The target is a winged helix-turn-helix transcriptional regulator from Bacteroidota, possibly a single domain of it: MRRDVFQAIADPTRRQILMSLTRERKPVNALADQFEMTRQAVSFHLKFLQECGVISEEQEGRERFCQLEADKLSDVADWIEPFRKL

The starting binder is a nanobody, numbered sequentially along its chain rather than by an antibody scheme: EVQLVESGGGLVRAGGSLRLSCAASLRTYTFSSLDYGWFRQDPGKEREFVAAIYSIGNSTSYPDSVKGRFTISKDNARNAVYLQMNNLKPEDTAVYYCAVMIPNPRLGRSQLYWGQGTQVTVSS

Modelled complex:
């Protein structure tokens, strides 16, 4: 079941996670270390982001990597664009 | 100050059902504005995600291992979170923890706060 992409970006921690993924995909451990958060706290947010379709997970060996699905964020960009001229 | 108190754990035979409750005491935050979850833990292992209910839209999330069998819900009038567990399996045996995600807008981060846990044991 897919959730609204605007819900994905409503939380500041989730926005920071998405920004971190713009450069490269990352395993959950790396995100936890980067934000000084427990694995459980990061997983809580990652599950929400996955339900929104803005990230995906890929298994490589023993690691699960999270990667950005940037094309879903274009809906946000399209919604914002009219406000930029005001 | 945040306090979470779990209840409803116990012994149940495989295939049975159990309902966990989590009473939240919150001073600074409105109960309905926060995100809640359930985690579980086997001895010597990390706590694992079981269910979440998010304040926005009351949407829920579950891992595949419990999807279709477990249901998280909340009662805003009673400041309570619930986990209905159906078709229980021996693999569901664990200590179950209620959790709440508390935002810190100054730092731009959120942290999980935990209850003390309630034991669920599923016998074959």
């Amino acid at each position: 079941m897919r959730r609204d992409v605007f819900q994905a970006i409503a939380d500041p921690t989730r926005r920071q996670i998405l920004m971190s993924l713009t450069r490269e995909r990352k395993p959950v451990n790396a995100l936890a270390d980067q934000f000084e958060m427990t694995r459980q706290a990061v997983s809580f947010h990652l599950k929400f982001l996955q339900e929104c379709g803005v990230i995906s997970e890929e298994q490589e060996g023993r690691e699960r990597f999270c990667q950005l699905e940037a094309d879903k964020l274009s809906d946000v960009a399209d919604w914002i664009e009219p406000f930029r001229k005001l | 100050e945040v306090q979470l108190v779990e209840s409803g754990g116990g012994l149940v035979r495989a295939g049975g059902s159990l309902r966990l409750s989590c009473a939240a005491s919150l001073r600074t935050y409105t109960f309905s504005s926060l995100d809640y979850g359930w985690f579980r833990q086997d001895p010597g292992k990390e706590r694992e995600f079981v269910a979440a209910i998010y304040s926005i839209g009351n949407s829920t999330s579950y891992p595949d291992s419990v999807k279709g069998r477990f249901t998280i819900s909340k009662d805003n009038a009673r400041n309570a979170v619930y986990l209905q567990m159906n078709n229980l399996k021996p693999e569901d045996t664990a200590v179950y923890y209620c959790a709440v995600m508390i935002p810190n807008p100054r730092l731009g981060r959120s942290q999980l706060y935990w209850g003390q846990g309630t034991q669920v044991t599923v016998s074959s």

All structures and binding outcomes here are computed predictions, and none has been measured.

With N58G, predicted binding is about equal to that of the starting design. The binder's Asn58, in CDR2, makes no steady contact with the target, and neither does the glycine that replaces it, so there is probably little to lose by removing the side chain. The starting sequence remains the working design, on which the next variant is built.

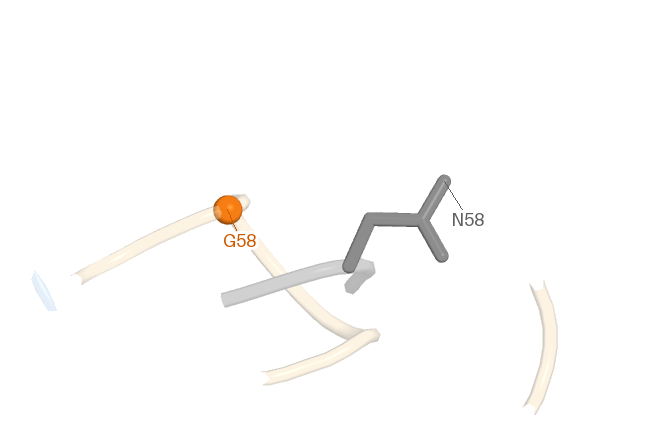
N58G, with the old side chain in gray and the new in orange; target residues appear in blue, though none is close enough to be drawn here. Throughout, dashed lines are the polar contacts of just the one model drawn; only those that persist from model to model count as bonds in the text.

Introduced into this binder, L107Y is a neutral change for predicted binding. Leu107 in CDR3 has no steady partner, and the tyrosine only grazes the target's Gln16. The neighboring Gly108 gains a backbone hydrogen bond to the target's Thr13, but these small additions bring no clear benefit, and Leu107 stays.

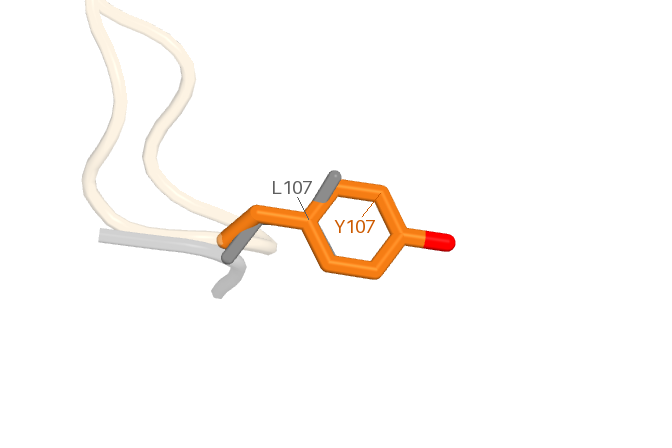
L107Y, with no target residue near enough to be drawn.

Think of Y36D as a neutral mutation for modelled binding. The binder's Tyr36, in CDR1, just brushes the target's Phe44, and aspartate does the same. Trading an aromatic ring for a small, charged side chain is a drastic change, so the indifference suggests that this side chain contributes little to the interface. The mutation is not kept.

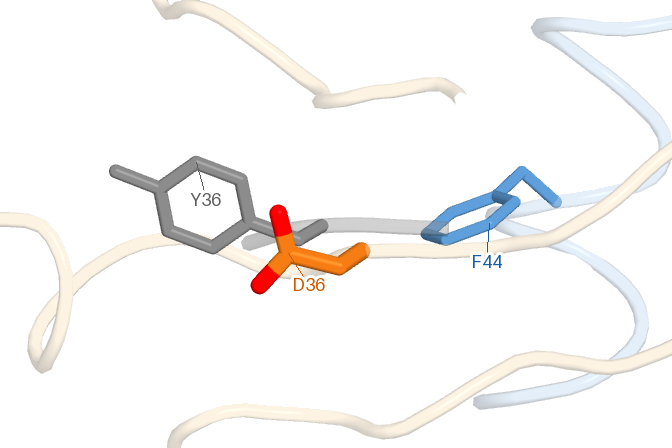
Y36D beside the target's Phe44.

Y54F and Q111E together likely make a better binder than the working design. Tyr54 in CDR2 packs against the target's Phe44 and Phe48 and hydrogen-bonds to the backbone of Phe44. Phenylalanine gives up that bond but packs more widely, adding the target's Lys47 and Glu51, whose side chains have nonpolar stretches that a ring can lie against. Position 111 in CDR3 has no steady contact as either glutamine or glutamate.

Elsewhere, the binder's Asp35 gains packing on the target's Phe48, while Ser59 loses packing on the target's Arg3, and Ser61 and Arg109 lose hydrogen bonds to the target's Glu51 and Phe35 backbone, respectively. The broader packing at position 54 is a plausible source of the gain, but the mutations arrive together and neither can take the credit alone. Both enter the working design.

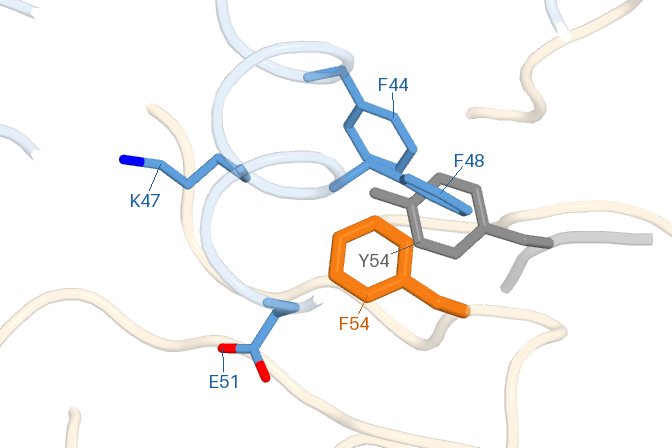
Y54F among the target's Phe44, Lys47, Phe48 and Glu51.

With D35F, predicted binding is worse than that of the working design. The binder's Asp35, in CDR1, lies against the target's Phe44 and Phe48, which might seem to invite another aromatic ring. Yet the variant cannot be placed reliably on the target, so there are no new contacts to read. The site may need aspartate's compact shape or its charge, and Asp35 stays.

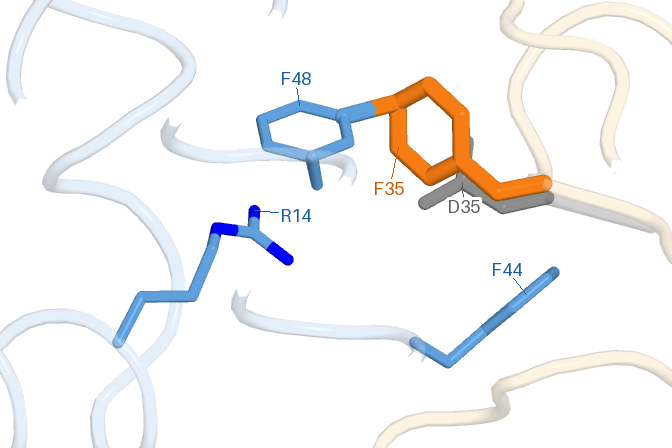
D35F with the target's Arg14, Phe44 and Phe48.

Introduced into the working design, Y36F is expected to leave binding about the same. Like the tyrosine, the phenylalanine makes only glancing contact with the target's Phe44. Along with Y36D, this suggests that neither the hydroxyl nor the ring at this binder position matters much to the target. Tyr36 is retained.

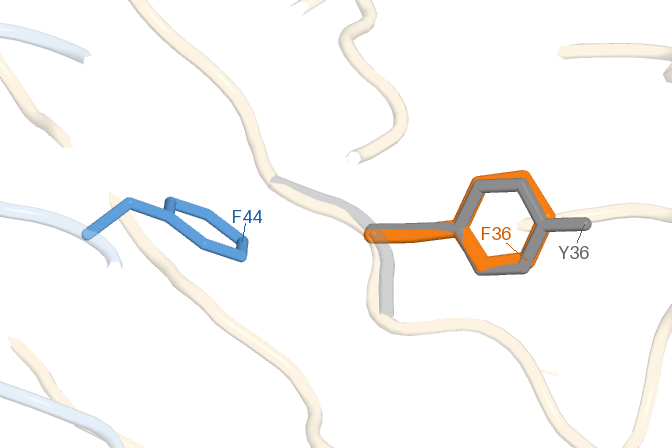
Y36F next to the target's Phe44.

Think of F54A with I56A as a neutral pair for predicted binding. In CDR2, Ala54 keeps only the target's Phe48 from the phenylalanine's broad patch. Ile56 packs on the target's Gln7 and Phe48, whereas Ala56 merely skims Gln7.

Other contacts shift too. The binder's Asp35 forms a salt bridge with the target's Arg14, Ala52 reaches the target's Phe48, and Ser61 regains its hydrogen bond to the target's Glu51, although the binder's Arg47 loses its backbone hydrogen bond to the target's Gln40. This rearrangement may offset the lost packing, and it shows that a ring at position 54 is not indispensable in the model. Neither alanine is carried forward.

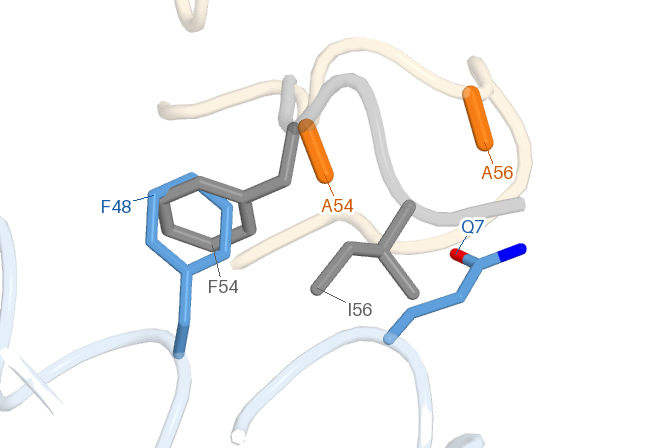
F54A and I56A with the target's Gln7 and Phe48, the old binder laid onto the new pose.

S59G yields a binder likely on par with the working design. Ser59 in CDR2 makes only slight contact with the target's Glu51, and glycine is similarly marginal against the target's Arg3 and Glu51. The binder's Met101 loses its packing on the target's Ala41 at no evident cost. Position 59 appears peripheral, and the serine stays.

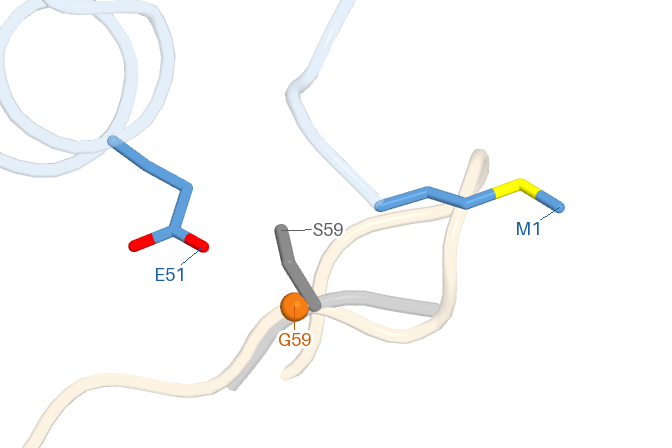
S59G near the target's Met1 and Glu51.

With D35V, predicted binding is far worse than that of the working design. The binder's Asp35 packs on the target's Phe44 and Phe48, but with valine no dependable pose emerges. Valine is close to aspartate in size, so bulk alone is unlikely to explain both this result and D35F. Both mutations remove a carboxylate, which may matter for the shape of the loop or for attraction to the target's nearby Arg14, though the working design shows no salt bridge there. Asp35 is kept.

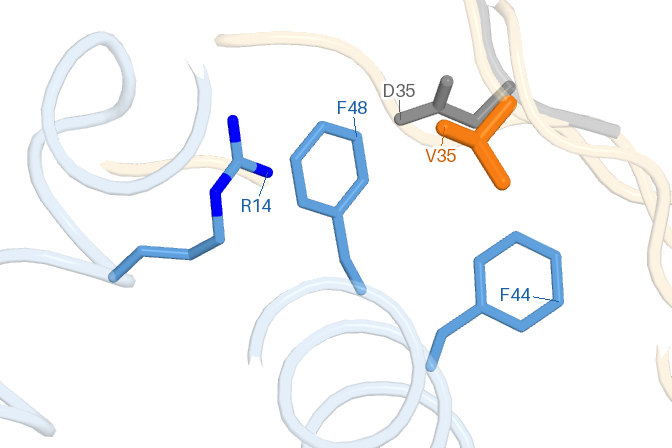
D35V with the target's Arg14, Phe44 and Phe48.

Introduced into this binder, S110R is a predicted improvement for binding. Ser110 in CDR3 hydrogen-bonds to the target's Asp11 and, through its backbone, to the target's Thr13. Arginine replaces these contacts with a salt bridge to Asp11, a loop residue whose negative charge suits a long, positive side chain.

Next door, the binder's Arg109 gains hydrogen bonds to the backbone of the target's Phe35 and Glu36. The charge pairing and this firmer hold by CDR3 apparently outweigh the packing lost between the binder's Asp35 and the target's Phe48, and between Met101 and the target's Ala41. S110R joins the working design.

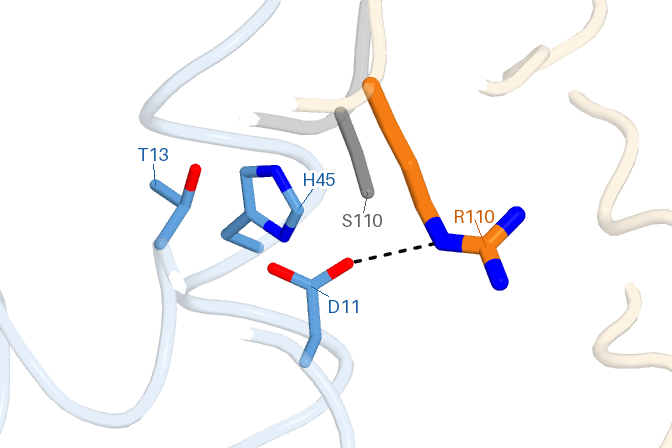
S110R with the target's Asp11, Thr13 and His45.

Think of F54S with R109L as a large downgrade to expected binding. Before the change, the binder's Phe54 packs on the target's Phe44, Lys47 and Phe48, while Arg109 in CDR3 hydrogen-bonds to the backbone of the target's Phe35 and Glu36 and rests on its Met37. Afterward, the model finds no convincing pose. Serine puts a small polar group on a largely nonpolar patch, and leucine's side chain cannot donate hydrogen bonds. Either or both could be responsible, and both are discarded.

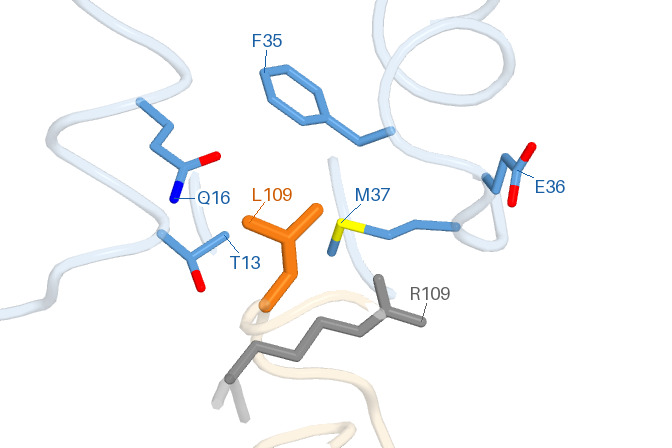
R109L with the target's Thr13, Gln16, Phe35, Glu36 and Met37.

G37W likely makes a far poorer binder than the working design. The binder's Gly37, at the end of CDR1, lightly touches the target's Phe44, and the tryptophan variant has no trustworthy placement. A light contact need not mean spare room: the binder's Asp35, Phe39 and Ala52 already gather around Phe44, and a large indole ring may crowd it out. Gly37 stays.

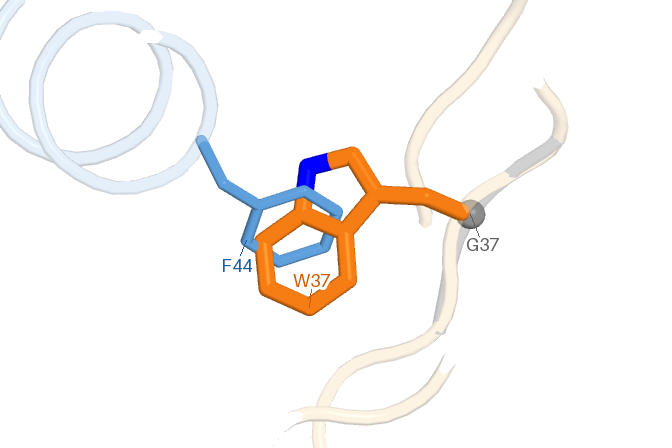
G37W beside the target's Phe44, the variant laid onto the earlier design's pose.

With S61R and L112Y, predicted binding falls far below that of the working design. Ser61 in CDR2 sits against the target's Glu51, and Leu112 in CDR3 packs on the target's Gln40, Ala41 and Phe44. An arginine near a glutamate looks attractive on paper, but the variant has no reliable pose in which to see a salt bridge. Both replacements are larger and may overfill close-fitting sites, although their effects cannot be separated. Neither is adopted.

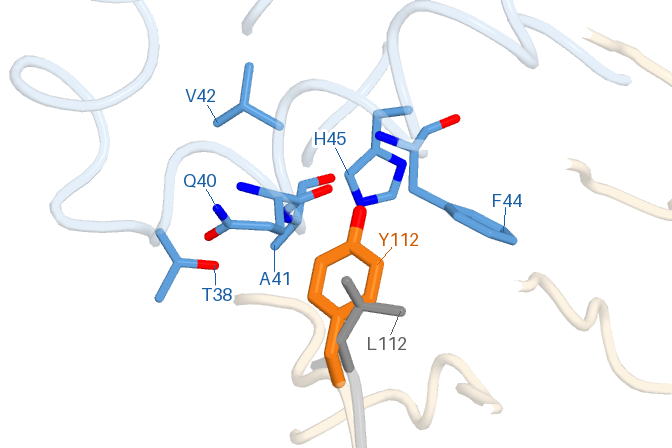
L112Y with target residues including Gln40, Ala41 and Phe44, the variant laid onto the earlier design's pose.

Introduced into this binder, F54E is a major setback for predicted binding. Phe54's packing on the target's Phe44, Lys47 and Phe48 gives way to an uncertain pose. Glutamate could in principle pair with Lys47, but it would also bring a negative charge against aromatic rings and near the target's Glu51. Since tyrosine, phenylalanine and, alongside I56A, alanine are all tolerated here, nonpolar surface seems to matter more than size. Phe54 remains.

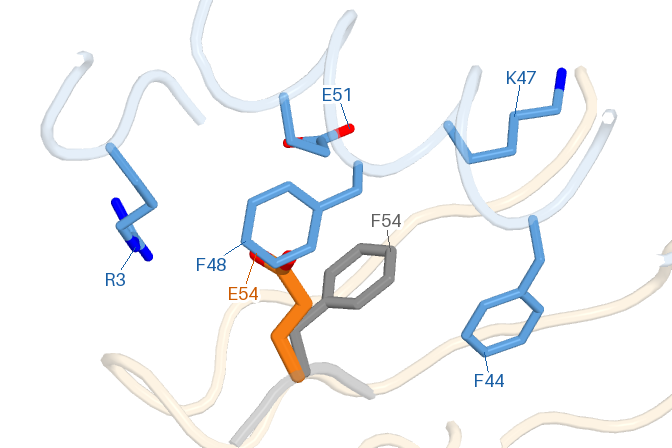
F54E with the target's Arg3, Phe44, Lys47, Phe48 and Glu51, the variant laid onto the earlier design's pose.

Think of P105S as neutral for computed binding. Neither proline nor serine at this CDR3 position makes steady contact with the target, and any added loop flexibility seems to matter little. The working design keeps Pro105.

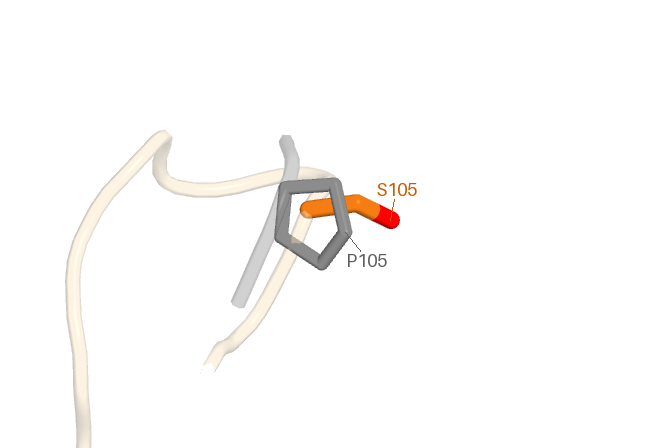
P105S, with no target residue within drawing range.

G57L likely makes a far better binder than the working design. Gly57 in CDR2 has no steady contact, but leucine packs against the target's Asp4, Gln7, Phe48 and Cys52. Its branched, nonpolar side chain appears to fill an unused nook between the target's N-terminal helix and the helix bearing Phe44 and Phe48. The binder's Ile56 also gains packing on the target's Phe48, and Phe49 on the target's Phe44, while Arg109 loses its hydrogen bond to the target's Phe35 backbone. The added packing probably accounts for the gain, and G57L is kept.

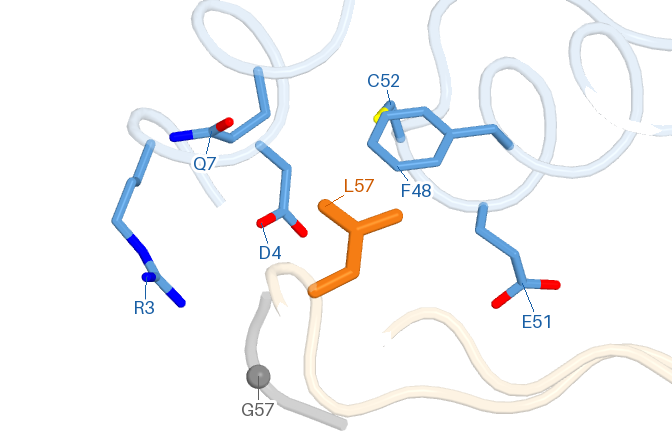
G57L with the target's Arg3, Asp4, Gln7, Phe48, Glu51 and Cys52.

The best design overall carries Y54F, G57L, S110R and Q111E, and has a confidently modelled interface and far better predicted binding than the start: EVQLVESGGGLVRAGGSLRLSCAASLRTYTFSSLDYGWFRQDPGKEREFVAAIFSILNSTSYPDSVKGRFTISKDNARNAVYLQMNNLKPEDTAVYYCAVMIPNPRLGRRELYWGQGTQVTVSS

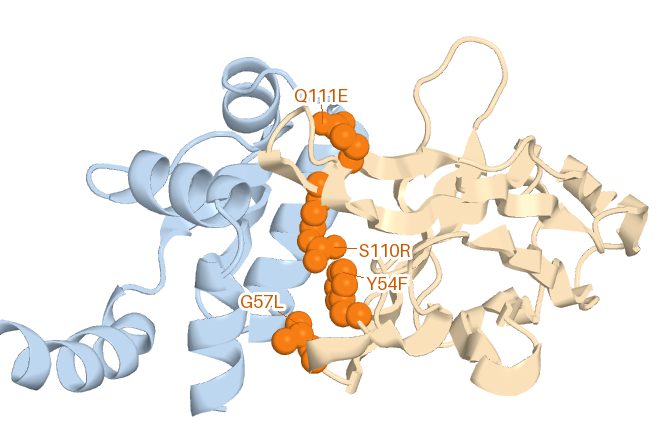
The final complex, with the target in pale blue, the binder in pale orange and the side chains that differ from the start as orange spheres.

For this target, the predictions favor close, mostly nonpolar packing along the helix bearing Gln40, Phe44 and Phe48. The binder's Phe39, Phe49, Ala52, Phe54, Met101 and Leu112 surround the target's Phe44, while Ile56 and Leu57 cover its Phe48. Position 54 fares well with phenylalanine, and leucine at 57 extends the patch to the target's Cys52 and N-terminal helix. In the framework, the binder's Arg47 and Trp114 lie against the target's Gln40.

Around this core, the predictions favor matched polar partners: the binder's Arg110 with the target's Asp11, Glu46 with the target's Arg39, and Arg109 with the backbone of the target's Glu36. They also favor keeping the binder's Asp35 and Gly37. They disfavor hydrophobic replacements at 35, great bulk at 37 and a negative charge at 54, as well as the pairs F54S with R109L and S61R with L112Y. The changes tried at binder positions 36, 58, 59, 105 and 107 make little difference to predicted binding.